The catalytic histidine of Amb a 11.0101, a cysteine protease from ragweed (Ambrosia artemisiifolia), is the landmark of the site where a 119-residue nanobody is modelled to bind. Every structure and binding outcome here is computed, with no laboratory measurement behind it.

Target sequence: GSAPGSIDTDPNKDFIYANVTKIPDKVDWREKNAVTDVKGQGGCGSCWAFAAVVALEGINAIRTGKLVKFSEQQLVDCDMTNAGCDGGLMEPAFTYVIKHGGIAPEASYPYVGKRETCDKAKIKDVLKIDGRQNVPGLDEEALRKAVAHQPVATGIQLSGHGLQFYSEGVYTGDCGTEPNHGVGIVGYGENEKGIKFWTVKNSWGPTWGEKGYIHLQRGARKEGLCGVAMHSSFPIMNDPNPPKDDPNGPKDDPDAPKDPKF

Starting nanobody: EVQLVESGGGVVQPGGSLRLSCAASGFDLRYYTMSWVRQAPGKGPEWVSSIASFFNFKMYADSVKGRFTISRDNSKNTLYLQMNSLRPEDTALYYCAKDQLPGEYFDRSSQGTLVTVSS

This is the structural model for those sequences.
Amino acid sequence: GSAPGSIDTDPNKDFIYANVTKIPDKVDWREKNAVTDVKGQGGCGSCWAFAAVVALEGINAIRTGKLVKFSEQQLVDCDMTNAGCDGGLMEPAFTYVIKHGGIAPEASYPYVGKRETCDKAKIKDVLKIDGRQNVPGLDEEALRKAVAHQPVATGIQLSGHGLQFYSEGVYTGDCGTEPNHGVGIVGYGENEKGIKFWTVKNSWGPTWGEKGYIHLQRGARKEGLCGVAMHSSFPIMNDPNPPKDDPNGPKDDPDAPKDPKF
Amino acid sequence: EVQLVESGGGVVQPGGSLRLSCAASGFDLRYYTMSWVRQAPGKGPEWVSSIASFFNFKMYADSVKGRFTISRDNSKNTLYLQMNSLRPEDTALYYCAKDQLPGEYFDRSSQGTLVTVSS
């Protein structure tokens, strides 16, 4: 991993995880206390805000050790580059958080499921982030490198008849490659049948899918199944003690963590 | 190897129209948020408009909303900016950019195309 690209999103900046060479075969950020309970967006088209918040909650938990719910409502009300309940993008949401002083806890600015006037008095005790980056598109290995280090926001095509009724297992069907729904990737792995998957947190409540989650087949096509590898992004929160360039080399302290999970 | 080549600028009178083009190579522009940024003489860069892959979601700076339209032609890998009702304050070098959002630092990597609006 290289130095973070916290000051801009220039496409000439190197992907911070490009040079990572060893990552686990499976990751589940839920097991690392980095994912909050499944939420519901209701009748508001705010999936973009929920997807962005999954990634923000994740990096906050990883960097600080504290799992905190953050406010989708602040994004819906206050991020004027997006369209509230009429849609939006996760990348501008991260830029809003960078430029406008951070994102408040859910408890300070609760979700009400419709766009309201931005209430700046509720914006307190904020999470601040240092930057944002896109994962190189059409590259599921780059995506796996990013997810090995933090939850990642992405777009998928999650509409139509078949996916509305998804209930369990690794989904291997066709859902297209025109992303129209924002979600959070919180892990990856392989099931007992040898099918590799992404663990994806949706925002349609805990009764949809597998307790609010879908497992999408990994490795099926260059765009990623449902377009999962086409438009992925993540926040950057600088690590005050970054790993050295030799993450698998010998260590003076045998009790020190050597695994990028930590 | 990412390249962006702007064209379509020129001299127009106030109230006139121009259509700018941005030919992209080295990547498929439909998978990225694409933007127009402009820089007037003696001023810093100003974000103008963006278009994203999600639903062709379009964003505009307040100064151009209602007058400018961003679009793209994926078969030609080309981004467009239709500029109507041009004003002298629209005079600037116009650049297209990959992954550039409002308020972010802009590091110019192309020559841009000059739009001059003068009476």
């Amino acid at each position: 991993g290289s130095a973070p690209g916290s000051i801009d999103t220039d496409p000439n900046k190197d992907f911070i995880y490009a040079n990572v060479t060893k990552i686990p075969d499976k990751v589940d950020w839920r097991e690392k206390n980095a994912v909050t309970d499944v939420k519901g967006q209701g009748g508001c088209g705010s999936c973009w805000a929920f997807a962005a918040v999954v990634a923000l909650e994740g990096i906050n938990a990883i960097r600080t050790g504290k799992l905190v719910k953050f406010s989708e409502q602040q994004l819906v009300d206050c991020d004027m580059t997006n369209a509230g309940c009429d849609g939006g993008l996760m990348e501008p949401a991260f830029t809003y958080v960078i430029k406008h002083g951070g994102i408040a806890p859910e408890a300070s600015y609760p979700y009400v499921g419709k766009r309201e006037t931005c209430d700046k008095a509720k914006i307190k005790d904020v999470l601040k982030i240092d930057g944002r980056q896109n994962v190189p598109g059409l590259d599921e290995e780059a995506l796996r490198k990013a997810v090995a280090h933090q939850p990642v926001a992405t777009g998928i095509q999650l509409s139509g008849h078949g996916l509305q009724f998804y209930s369990e297992g690794v989904y291997t069907g066709d859902c297209g490659t025109e992303p129209n729904h924002g979600v959070g990737i919180v892990g990856y792995g392989e099931n007992e049948k040898g099918i590799k998957f992404w663990t994806v947190k949706n925002s349609w409540g805990p009764t949809w899918g597998e307790k609010g989650y879908i497992h999408l087949q990994r490795g099926a096509r260059k765009e990623g199944l449902c377009g999962v590898a086409m438009h992925s992004s993540f926040p950057i929160m600088n690590d005050p003690n970054p790993p050295k360039d030799d993450p698998n080399g010998p260590k003076d302290d045998p009790d020190a963590p050597k695994d990028p999970k930590f | 190897e990412v390249q962006l080549v702007e064209s379509g600028g020129g001299v127009v009178q106030p109230g006139g129209s121009l259509r700018l083009s941005c030919a992209a190579s080295g990547f498929d522009l439909r998978y990225y948020t694409m933007s127009w940024v402009r820089q007037a003489p003696g001023k810093g860069p100003e974000w103008v408009s963006s278009i994203a892959s999600f639903f062709n979601f379009k964003m505009y700076a307040d100064s151009v909303k209602g007058r400018f339209t961003i679009s793209r032609d994926n078969s030609k890998n080309t981004l467009y900016l239709q500029m109507n009702s041009l004003r002298p304050e629209d005079t600037a070098l116009y650049y297209c950019a990959k992954d550039q959002l409002p308020g972010e630092y802009f590091d110019r990597s192309s020559q841009g195309t000059l739009v001059t609006v003068s009476s």

Residues are numbered sequentially along each chain, not by an antibody scheme. At the start, binder F54 lies against target L89, M90 and H231, while binder F55 touches target N180, next to the catalytic H181. Binder Y31 rests on target L138 and M230, and binder D99 and E104 make polar contacts with target R132. Each mutant is built on the running best, initially this design.

## Mutant 1

Owing to Y31->H + A52->E + E104->A, the complex is predicted to weaken. No reliable pose emerges, so only the old contacts offer clues. A52->E puts a charge where alanine touches the hydrophobic target L89, and E104->A removes a salt bridge to target R132 and a hydrogen bond to target T95. Any of the three mutations could be responsible.

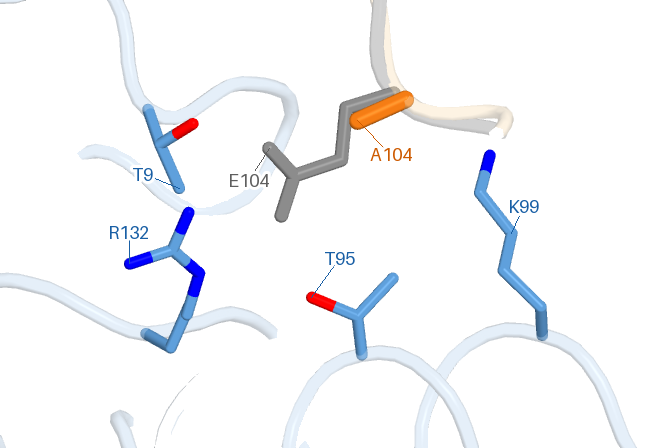
E104->A laid onto the earlier pose near target T95, K99 and R132, with the old side chain gray, the new one orange and target residues blue. Each close-up shows one of several predicted models, with close polar atoms joined by dashes; the text follows the consensus of the predictions, so the two can differ.

## Mutant 2

Predicted affinity for the Y31->F + A52->F variant goes down, and its placement is uncertain. The first mutation only removes a hydroxyl, whereas the second replaces a methyl group against target L89 with a bulky aromatic side chain. Crowding there is plausible, though the pair does not isolate it.

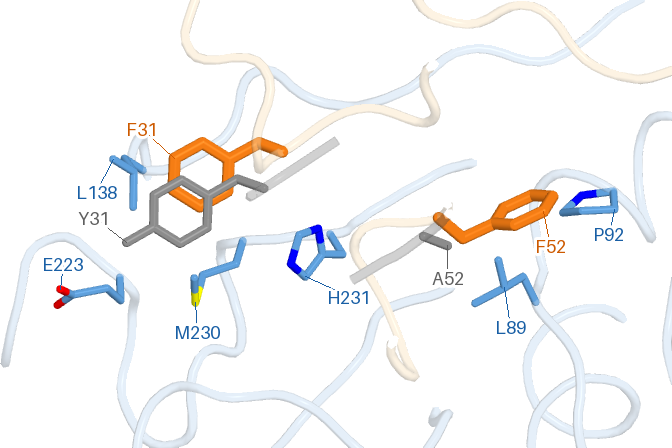
Y31->F + A52->F with target L89, P92, L138 and M230.

## Mutant 3

With Q100->E, the nanobody is expected to bind the target more loosely. Binder Q100 has no consistent partner in the starting pose, and the mutant cannot be placed reliably, so contacts do not explain the result. Since the side chains are similar in shape, the added negative charge is a possible cause.

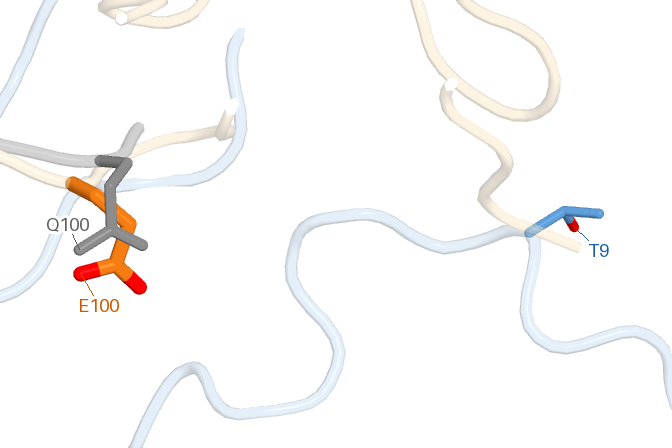
Q100->E with target T9.

## Mutant 4

The F55->K + D99->S + Y105->N substitutions reduce predicted affinity for the target. In the running best, binder F55 touches target N180, binder D99 hydrogen-bonds to target R132 and N134, and binder Y105 leans on target D8. With all three altered and no trustworthy pose, the loss cannot be assigned.

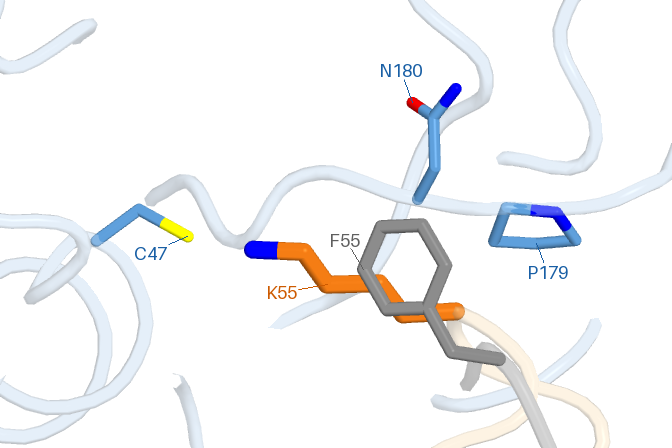
F55->K with target C47, P179 and N180.

## Mutant 5

The Y31->N variant is predicted to bind less avidly than the running best, still the starting design. Its pose is unresolved, but a single mutation is easier to read: small, polar asparagine probably cannot replace the ring that covers the nonpolar target L138 and M230.

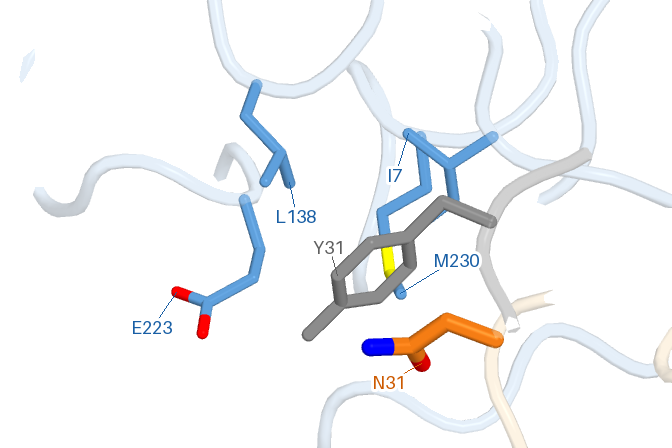
Y31->N with target I7, L138, E223 and M230.

## Mutant 6

Owing to Y31->F + T33->V + Y105->D, the modelled complex strengthens. Binder F31 stays on target L138 and M230, binder V33 only grazes target L89 and E91, and binder D105 gives up the contact with target D8. Elsewhere, binder D99 trades its hydrogen bond to target N134 for a salt bridge with target R132.

A less polar ring may suit the patch under position 31, but the credit belongs to the set. All three mutations carry forward.

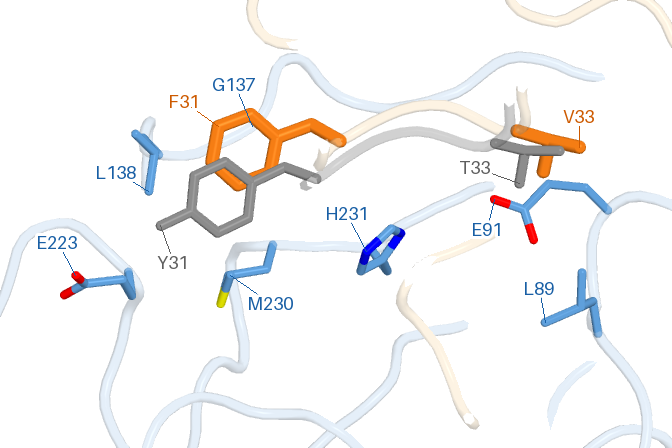
Y31->F + T33->V with target L89, E91, L138 and M230.

## Mutant 7

Predicted affinity for the F31->L + F55->T + F57->I variant goes down. The binder loses the rings of F31 on target L138 and M230, F55 on target C47 and N180, and F57 on target N82, G88 and L89. Smaller side chains probably cover these surfaces less well, although there is no dependable pose to confirm it.

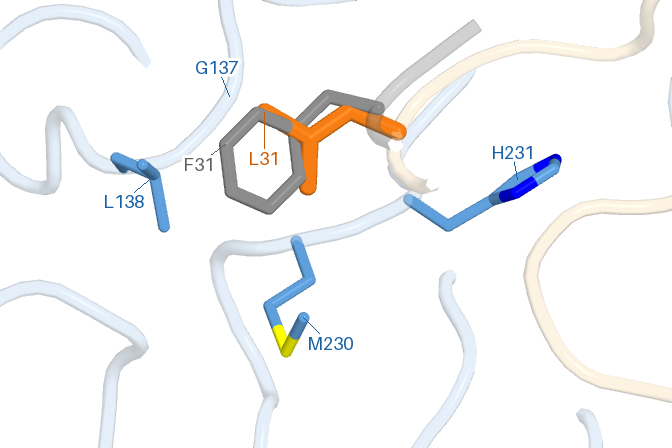
F31->L with target G137, L138, M230 and H231.

## Mutant 8

With F54->L, the nanobody is computed to bind the target more tightly. Leucine keeps the contacts with target L89, M90, P179 and H231 while letting go of G155, N180 and H181, and binder V33 settles against target E91. A compact, branched side chain may fit this hydrophobic spot better despite touching less of it. This mutant becomes the running best.

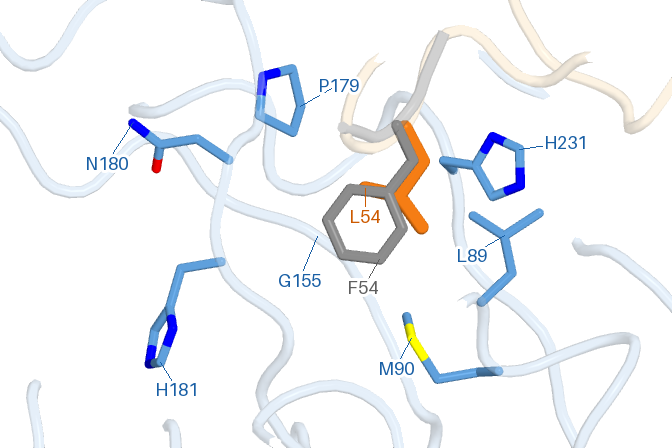
F54->L with target L89, M90, P179, H181 and H231.

## Mutant 9

The D99->G + P102->F substitutions greatly enhance predicted affinity for the target. Glycine abandons the salt bridge and backbone hydrogen bond to target R132, while phenylalanine reaches target M80 as well as T81, which proline already touches. The pose shifts: binder F31 leaves target M230 for H231 and gains a backbone hydrogen bond to target N12, and binder Y32 hydrogen-bonds to target D10.

Adding glycine and removing proline may free the loop to seat the new ring, but neither mutation is tested alone. Both carry forward.

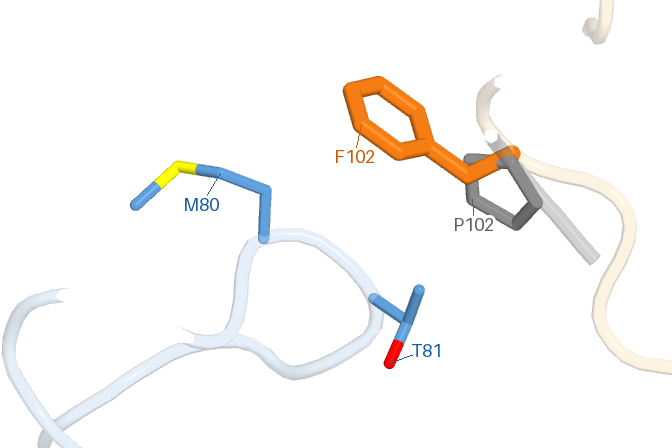
P102->F with target M80 and T81, the old binder laid onto the new pose.

## Mutant 10

The M59->D variant is expected to bind far less avidly than the running best. Binder M59 now lies against target T81 and N82, which the shorter aspartate hardly reaches. The salt bridge to target K99 also passes from binder E104 to D105. The likely cost is exchanging a long, neutral contact for a poorly partnered charge.

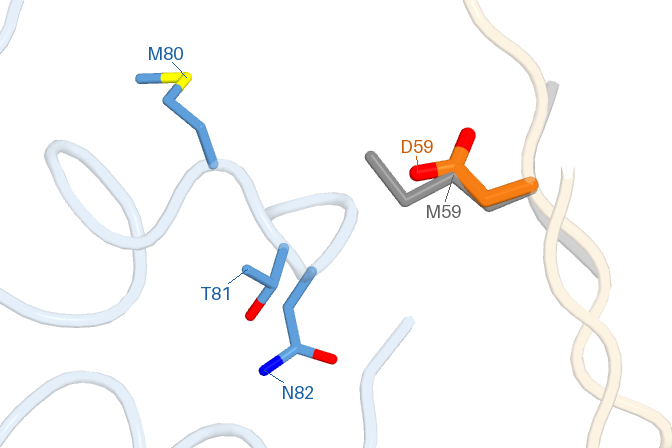
M59->D with target M80, T81 and N82.

## Mutant 11

Owing to A52->K + F55->Y, the complex is predicted to weaken sharply, and no credible pose remains. In the running best, binder F55 nestles among target M90, G155 and P179 through G182, with a backbone-to-backbone hydrogen bond to P179. An added hydroxyl may not fit there, and a long, charged lysine may be equally unwelcome beside target L89.

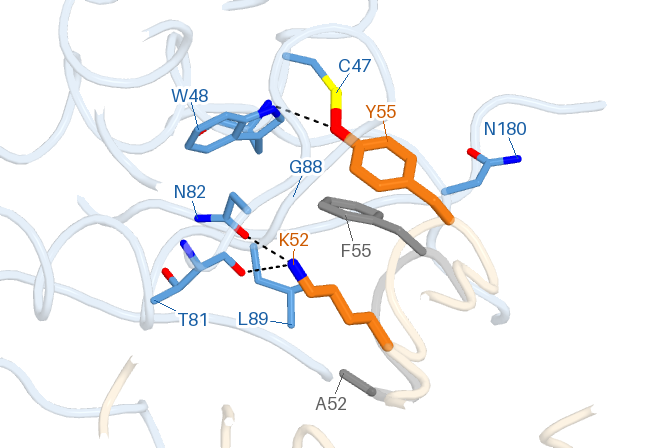
A52->K + F55->Y with target C47, W48, L89 and N180.

## Mutant 12

Predicted affinity for the R30->Y + F55->Y variant goes down steeply. Binder R30 only brushes target L138 and H231, whereas binder F55 is closely surrounded. Both mutants carrying F55->Y lack a convincing pose, which casts suspicion on the hydroxyl without isolating it.

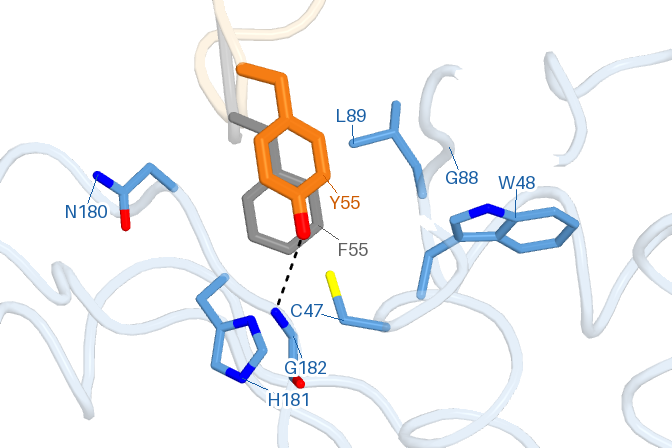
F55->Y with target C47, W48, N180, H181 and G182.

## Mutant 13

With Y32->W + E104->D, the nanobody is modelled to bind much more loosely. Tryptophan rests on target P11 and loses the tyrosine's hydrogen bond to target D10. Aspartate, one carbon shorter than glutamate, no longer forms the salt bridge to target K99. The links from binder K98 to target D10 and from the binder F31 backbone to target N12 also disappear, suggesting that these polar contacts depend on precise geometry.

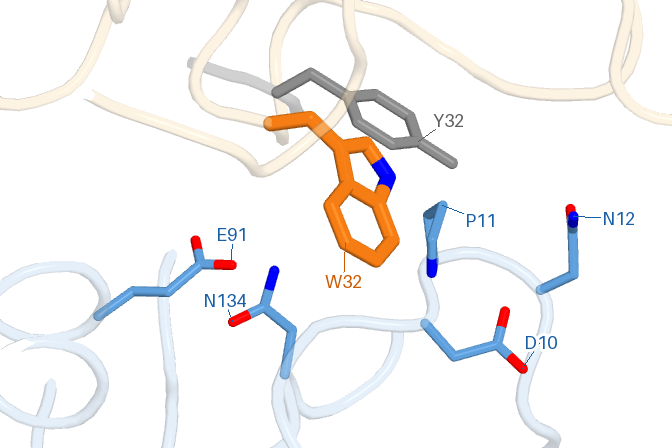
Y32->W with target D10, P11 and N12.

## Mutant 14

The R30->G + F102->Y substitutions greatly reduce predicted affinity for the target. Tyrosine adds a hydroxyl to the ring lying on target M80 and T81, while glycine could loosen the binder loop carrying F31 and Y32. The mutant has no well-defined pose, so both explanations remain conjecture.

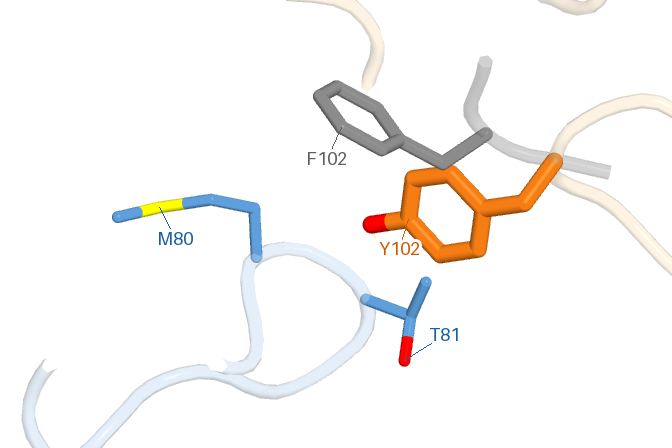
F102->Y with target M80 and T81.

## Mutant 15

The F31->Y variant is predicted to bind far less avidly than the running best. The restored tyrosine hydrogen-bonds to target E223, pairs its backbone with that of target I7, and touches target L138 and M230. However, the pose shifts, and binder Y32 loses its hold on target D10 and N12. The hydroxyl seems to favor another arrangement whose new bonds do not repay those lost.

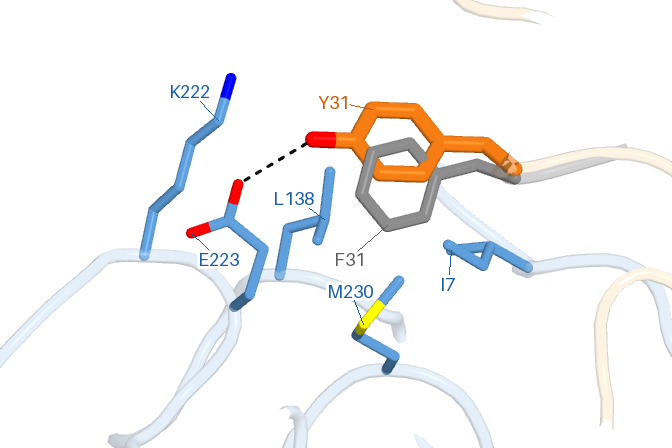
F31->Y with target I7, L138, E223 and M230, the old binder laid onto the new pose.

## Mutant 16

Owing to F31->K, the computed complex weakens. Lysine retains the backbone hydrogen bond to target N12 but loses the ring's packing against target G137, L138 and H231. Binder F55 also loses its backbone bond to target P179. As with asparagine earlier, a polar side chain appears to cover this patch poorly.

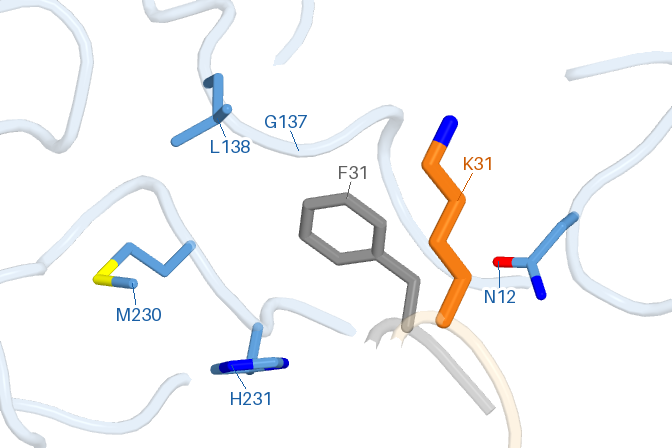
F31->K with target N12, G137, L138 and H231.

## The overall best

Mutant 9 is the overall best, with far better predicted binding than the start. It carries Y31->F + T33->V + F54->L + D99->G + P102->F + Y105->D.

Final sequence: EVQLVESGGGVVQPGGSLRLSCAASGFDLRFYVMSWVRQAPGKGPEWVSSIASLFNFKMYADSVKGRFTISRDNSKNTLYLQMNSLRPEDTALYYCAKGQLFGEDFDRSSQGTLVTVSS

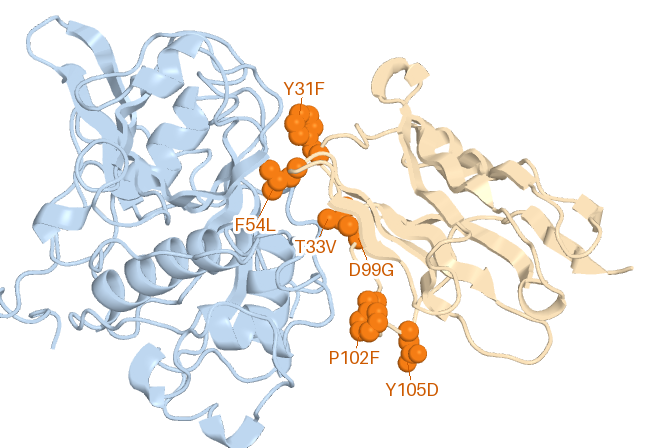
The whole final complex, with the target pale blue, the binder pale orange and side chains that differ from the start as orange spheres.

## What this target wants

The predictions favor hydrophobic side chains matched in size to each patch. Single mutations support binder F31 on target L138 and H231, binder L54 on target L89 and M90, and binder M59 along target T81 and N82. Combined mutations suggest keeping binder F55 beside target H181, a small A52 and an aromatic F57 against target L89, and F102 on target M80 and T81, accompanied by a flexible binder G99.

Around this core, the models favor polar groups with the reach to meet their partners: binder Y32 and K98 with target D10, binder Q100 with the backbone of target T81, and binder E104 with target K99. They disfavor tyrosine, asparagine or lysine at binder position 31 and aspartate at 59, as well as glutamate at 100 in the starting pose. With less certainty, they also argue against bulk or charge at 52 and hydroxyls on the rings at 55 and 102.